# A nanobody against a bacterial DUF1330 protein

A loop histidine, flanked by aspartates and cradled by several binder side chains, marked the site where a nanobody was modelled on a bacterial DUF1330 domain-containing protein. All structures and binding effects described here were computed rather than measured.

Target sequence: MSKGYWIARVDVHDADGYPAYVETAKPAFERFGANFLARGGKTDAIEGPGRARNVIIEFPSFQHAVDCYNSPEYQEAVKIRQKVADGEIVIVEGI

Starting nanobody: QVQLQESGGGLVQPGGSLRLSCAASGFTFRNYAMYWVRQAPEKGLEWVSTIRKIYGRTYYKDSVKGRFTVSRDNAKNTLYLQMNSLKPEDAAQYYCARPRPGPYFSIENFYRGQGTQVTVSS

A model of the two together, with the target as the first chain:
Amino acid sequence: MSKGYWIARVDVHDADGYPAYVETAKPAFERFGANFLARGGKTDAIEGPGRARNVIIEFPSFQHAVDCYNSPEYQEAVKIRQKVADGEIVIVEGI
Amino acid sequence: QVQLQESGGGLVQPGGSLRLSCAASGFTFRNYAMYWVRQAPEKGLEWVSTIRKIYGRTYYKDSVKGRFTVSRDNAKNTLYLQMNSLKPEDAAQYYCARPRPGPYFSIENFYRGQGTQVTVSS
């Protein structure tokens, strides 16, 4: 079965508020089998403007990745994240 | 190696103003978002302001919004914080800060300098 992935590119502006997003999101990631492959590590934006914090999360399937985002637990975390950071999340199917 | 050196703190009366500076070296300053954080006695670190590398957009903690202005001079590798209408609750050690790579995003883990003291007498 092909894996599913979140590719997230984030700029955090409210550094006090961001940890609350991380804590609130944890239950959703645990429930849907998230496996972090990259999480805020060293980044080099080669082409384009890029963002400072980059995250790659692997899920058991594309549907698990989608269900995680839409879960009540993660949607509560979205409310926090949108106040403290700017960014984008793309969900993609692996090969 | 990342080095940050804050200056410009001092003693002011309520309603007064101060301008803080932070000299940065050991990294490509213009490529990083920069942060001001502060710590009052017996309290944890608190985020104050952020300035992004792209377009220089600025962000402020609600309690300082409209009173503080963060800015940067990339040619001089210098970050600034203009603090107006200072209040007793603004008294703290102020730090210039930059995120450290890692899975845990917390200001306690940021690179920061020695800080500069801001005292607001009543």

Residues are numbered sequentially along each chain, without an antibody numbering scheme. The histidine, target H13, met binder W47, T50 and Y59. Nearby, target A15 was surrounded by binder Y35, W47, F105, I107 and F110. The nanobody's CDR2 loop faced target D11, P49 and D86, while CDR3 ran past target R39, G40, G41 and R53.

## CDR2 and CDR3 at the charged patches

The first design combined K53P in CDR2 with N109D in CDR3 and was predicted to bind far worse than the start. Binder K53 had only grazed target P49, and N109 had no lasting contact, yet the variant could not be placed reliably. These contacts did not explain the loss, although proline may have distorted CDR2.

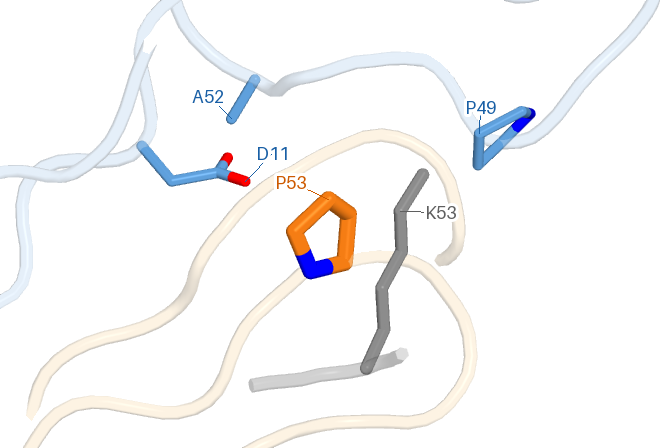
K53P beside target D11, P49 and A52, with the old side chain in gray, the new one in orange and target residues in blue. Dashes in these pictures mark polar contacts in a single prediction; a bond that most other predictions lack is treated as absent in the text.

With I54M, G102W and P103Y, predicted binding was greatly reduced, and no dependable complex emerged. Binder I54 had rested on target P49, and P103 on target R39. The backbones of G102 and P103 had hydrogen-bonded to target R53, with G102 also bonding to target G40. Two large rings may have prevented such a close backbone approach.

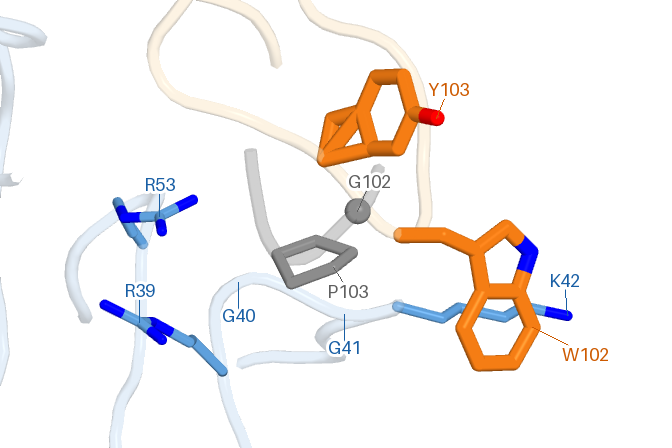
G102W and P103Y laid onto the earlier pose, near target R39, G40, G41, K42 and R53.

The design carrying Y35H, R52L and F105W was predicted to bind far worse and had no convincing placement. In CDR1, Y35 had hydrogen-bonded to the target V12 backbone. Binder R52 had formed salt bridges with target D11 and D86, and F105 had nestled against target V12, A15, Y18 and R53. With three sets of contacts disturbed, no one substitution could be blamed.

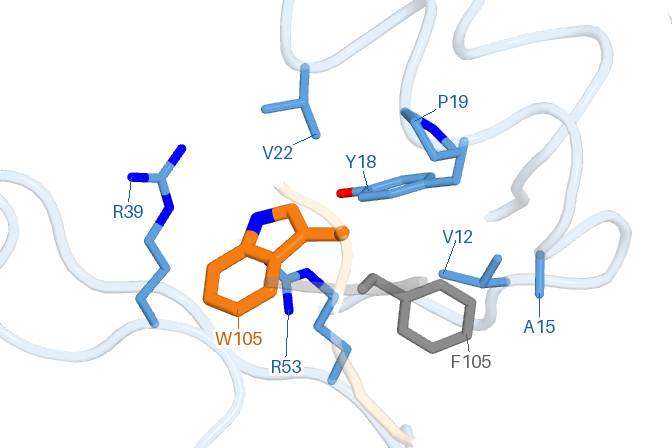
F105W among target residues including V12, A15, Y18 and R53.

P99E and P103E, both in CDR3, improved predicted binding, and this became the working design. Binder P99 had made no persistent contact, whereas E99 lay against target R53 and formed a salt bridge with it. E103 kept the proline's contact with target R39 and its backbone bond to target R53, and binder P101 gained contact with target K42. Negative charge probably suited this basic patch, though the two substitutions were not separated.

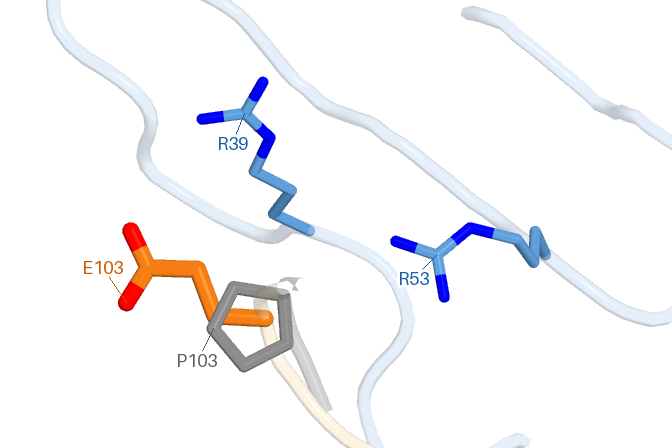
P103E beside target R39 and R53.

R52G, E103G and N109D gave a design predicted to bind worse than the working design. The nanobody adopted a different pose, in which G52 merely brushed target D16 and the salt bridges to target D11 and D86 were gone. G103 lost the contacts with target R39 and R53, and binder position 109 stayed uninvolved. The glycines plausibly loosened both loops while removing their charges.

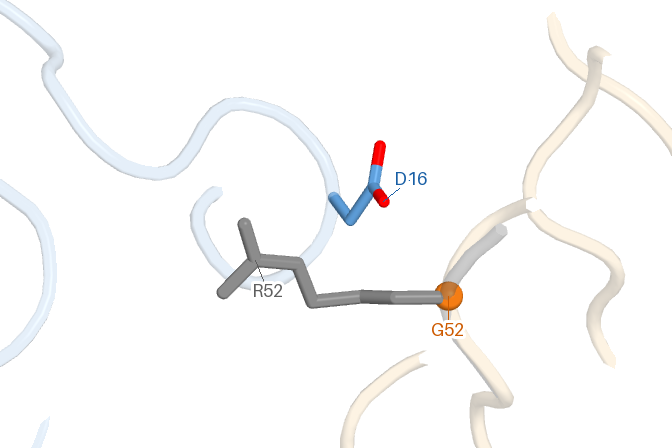
R52G near target D16, with the old binder laid onto the new pose.

Predicted binding was sharply reduced by Y35R and E103L, which left the pose uncertain. Arginine replaced a ring that had covered target A15 and bonded to the target V12 backbone, and may have fitted poorly against that small nonpolar surface. Leucine also removed a negative charge beside target R39.

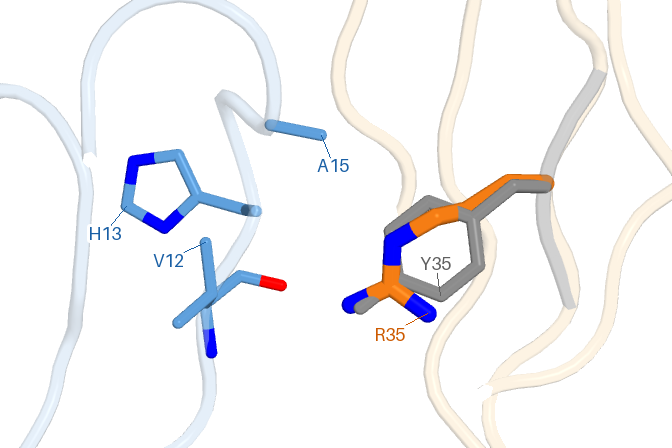
Y35R laid onto the earlier pose, beside target V12, H13 and A15.

A design with P101I, G102H and F105Y was predicted to bind far worse, with no reliable placement. Binder P101 had touched target G41 and K42, next to the backbone bonds of G102, so the turn may have changed shape. Tyrosine also added a hydroxyl where F105 had met the largely nonpolar surface of target V12, A15 and Y18.

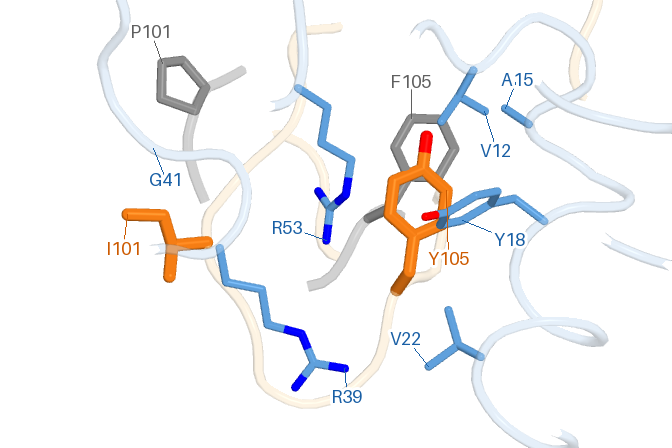
F105Y and P101I with target residues including V12, A15, Y18, G41 and R53.

Together, R52L and K53P reduced predicted binding. L52 touched target D11 but could not replace the arginine's salt bridges. P53 scarcely reached target D11 and lacked the hydrogen bond that K53 made to the target P49 backbone in the working design. Elsewhere, binder W47 lost its bond to target H13, and G102 its bond to target R53. A new salt bridge from binder K61 to target D16 and a backbone bond from E103 to target R39 apparently did not compensate.

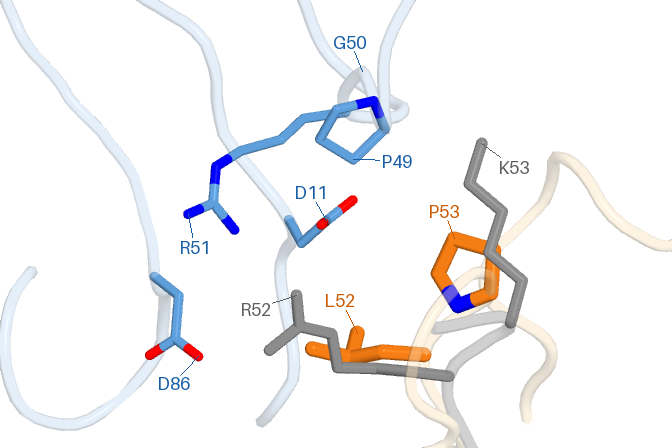
R52L and K53P near target D11, P49, G50, R51 and D86.

## CDR3 and the surfaces around target A15 and P49

Predicted binding was essentially unchanged by G102T and I107L, and neither was carried forward. T102 preserved the backbone bonds to target G40 and R53, while L107 covered target A15 as isoleucine had. Glycine was therefore not required at binder position 102, where a modest side chain could fit.

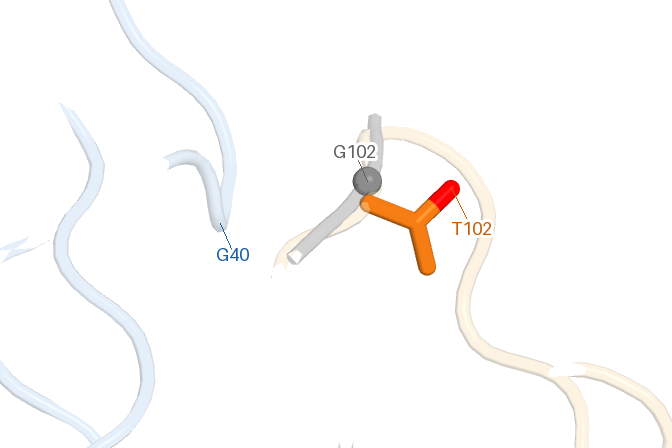
G102T beside target G40.

The combination of A33S, R52L and F105P was predicted to bind far worse and yielded no trustworthy complex. Binder A33 had lacked a steady partner, so the likelier causes were removal of the R52 salt bridges and of the F105 ring beside target V12, A15 and Y18.

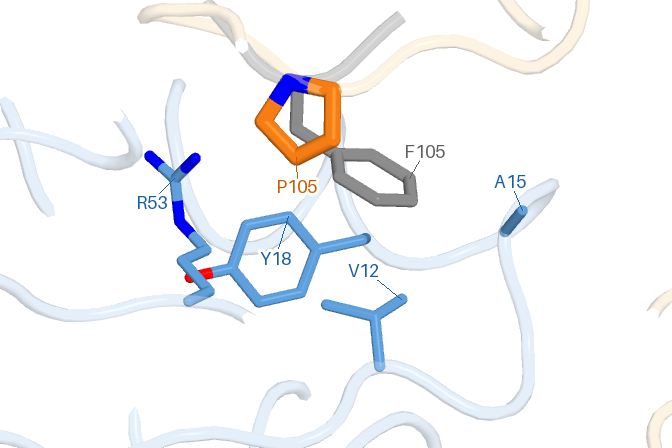
F105P with target V12, A15, Y18 and R53.

K53W with E103D greatly reduced predicted binding, leaving the pose unresolved. A bulky ring replaced the lysine that had bonded to the target P49 backbone. Aspartate kept the charge near target R39 and R53 but shortened the side chain. Either could have been responsible, and conserving that negative charge was not enough.

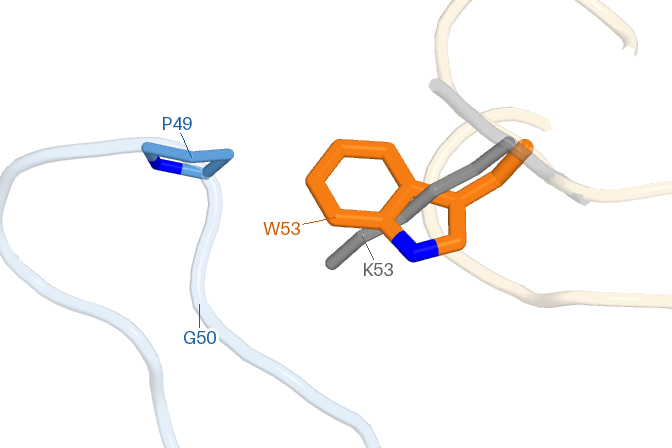
K53W laid onto the earlier pose, near target P49 and G50.

For F105P and I107V, predicted binding was much reduced and no clear pose was found. Both original side chains had leaned on target A15, with F105 also reaching target V12, Y18 and R53. The smaller replacements probably left this surface poorly covered, and proline may also have bent CDR3.

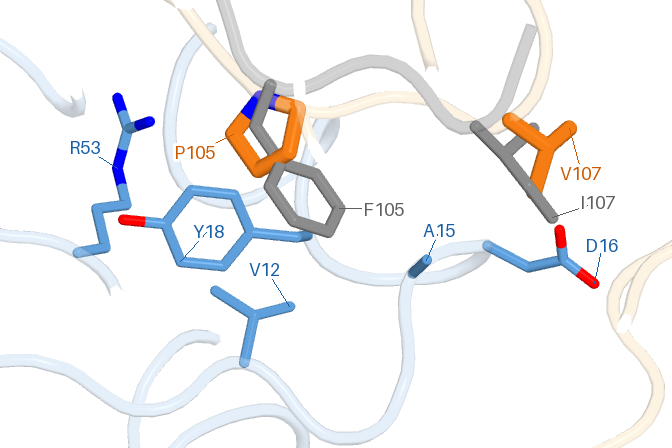
F105P and I107V near target V12, A15, D16, Y18 and R53.

The design pairing I54V with F105N was predicted to bind far worse and could not be positioned with confidence. Valine trimmed the side chain on target P49, while asparagine put a small polar amide in place of the phenyl ring. Every design that replaced F105 had fared badly, suggesting a close fit for phenylalanine, although each carried other substitutions too.

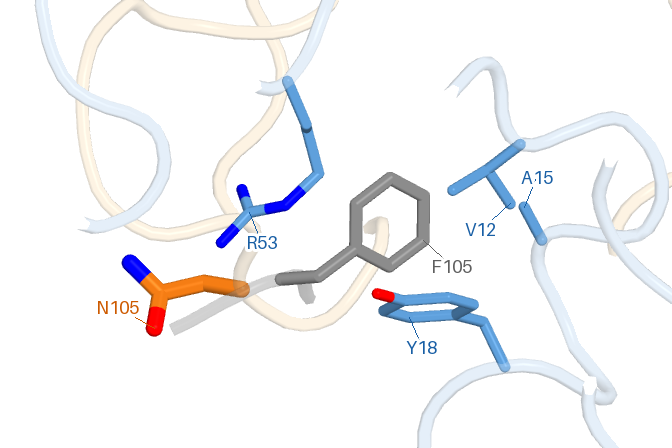
F105N laid onto the earlier pose, among target V12, A15, Y18 and R53.

## The binder loops along target D11 to A15

A33N, R52E and Y59F produced a design predicted to bind better, and all three entered the working design. N33 made a hydrogen bond to target D11 that alanine could not. Binder K53 gave up its bond to the target P49 backbone and formed a salt bridge with target D11. F59 stayed against target H13 but lost the tyrosine's bond to target D86, and E52 exchanged two salt bridges for a like charge near that aspartate. The new partners for D11 may have outweighed these costs, so the result did not show that glutamate itself helped.

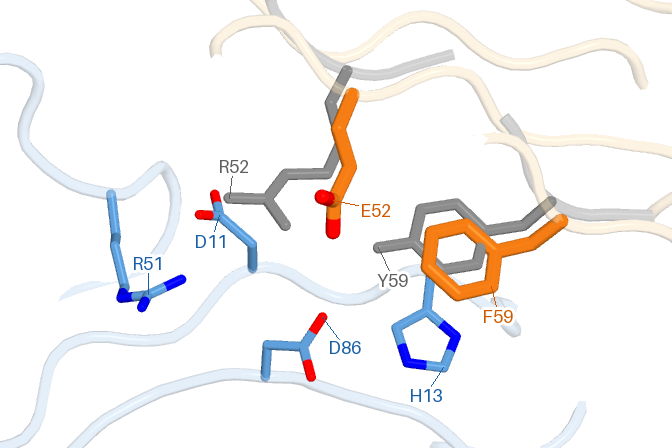
R52E and Y59F with target D11, H13, R51 and D86.

Y35T and Y104L reduced predicted binding by a wide margin, with no settled pose. Binder Y104 had only skimmed target R39 and R53, which made Y35T the likelier cause. Threonine has a hydroxyl but was probably too short to reach the target V12 backbone while covering A15. Designs with histidine or arginine there had also done badly, again alongside other changes.

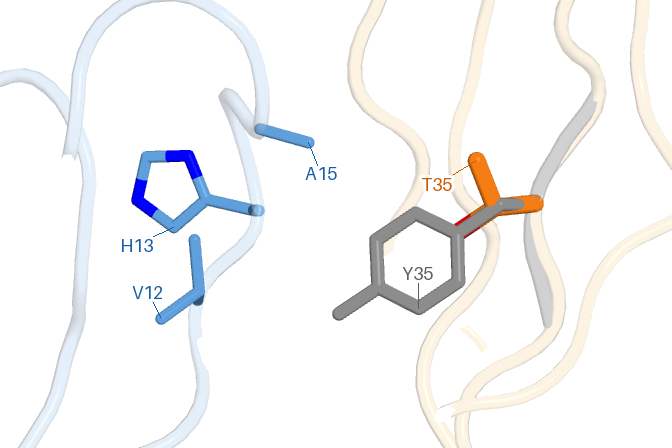
Y35T laid onto the earlier pose, beside target V12, H13 and A15.

With E52Y and K53R, predicted binding was improved, and both were kept in the working design. Y52 removed the like charge near target D86, lay against target D11, H13 and D86, and hydrogen-bonded to D86 and the D11 backbone. Binder R53 lacked the lysine's salt bridge to target D11, but retained its bond to the target G50 backbone and added one to that of P49. Relief of repulsion, aromatic packing and the arginine's multiple hydrogen-bond donors may all have contributed.

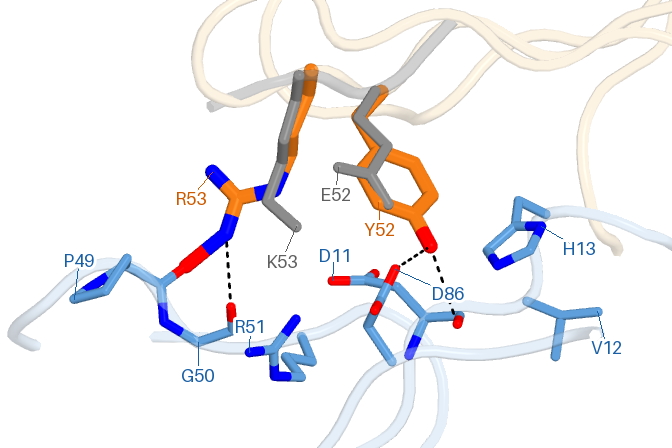
E52Y and K53R with target residues including D11, H13, P49, G50 and D86.

The design with I107V and F110L was predicted to bind worse. V107 still touched target A15, but L110 no longer held the contact that phenylalanine had made there, and binder P101 lost touch with target K42. Binder Y52 gained a hydrogen bond to target H13, and Y104 gained contacts with target P19 and V22. Thinner packing around A15 may have outweighed those additions.

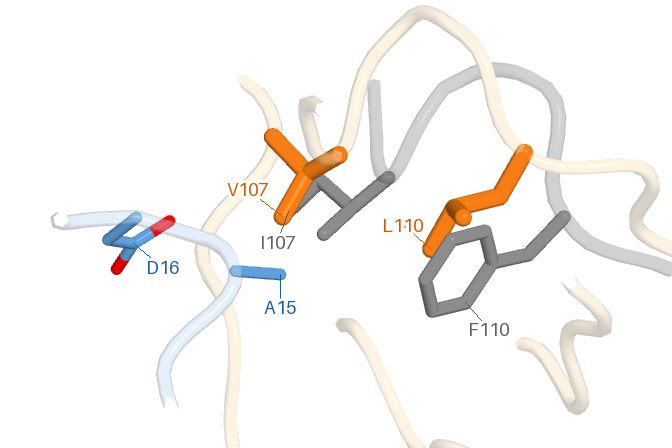
I107V and F110L beside target A15 and D16.

## The whole interface

The best design overall carried A33N, R52Y, K53R, Y59F, P99E and P103E. It was predicted to bind far better than the start, and its interface was modelled with moderate confidence.

Final nanobody: QVQLQESGGGLVQPGGSLRLSCAASGFTFRNYNMYWVRQAPEKGLEWVSTIYRIYGRTFYKDSVKGRFTVSRDNAKNTLYLQMNSLKPEDAAQYYCARERPGEYFSIENFYRGQGTQVTVSS

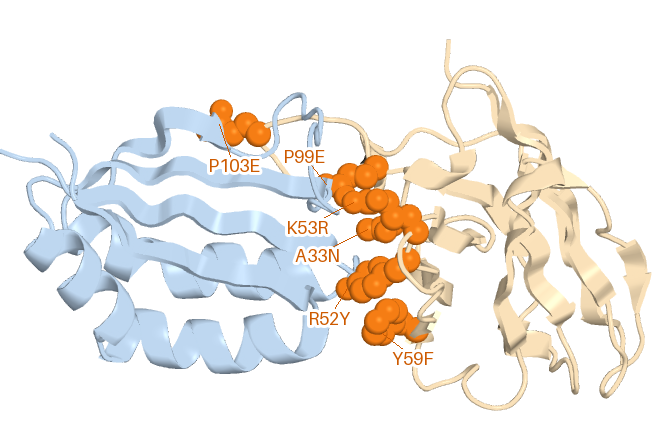
The whole final complex, with the target in pale blue, the binder in pale orange and side chains that differ from the start as orange spheres.

Because substitutions always came in groups, the preferences of single positions remained inferences. The predictions favored a largely aromatic enclosure for target A15, built from binder Y35, W47, F105 and F110, with isoleucine or leucine at 107. Binder Y35, W47 and T50 also bonded to the backbone of target V12 or H13.

Around target D11, H13 and D86, they favored hydrogen-bond donors and rings: binder N33, Y52 and F59, with R57 forming a salt bridge to D86. Target P49 and G50 were suited by a long donor such as arginine at binder position 53, with I54 packed alongside.

At the target's basic patch, they favored a close CDR3 backbone, with P101, glycine or threonine at 102, and glutamates at 99 and 103, although the E99 salt bridge was not among the final contacts. They disfavored designs that replaced binder Y35 or F105, put bulky rings at 102, placed proline or tryptophan at 53, left glycine or leucine at 52, or shrank 107 and 110 together.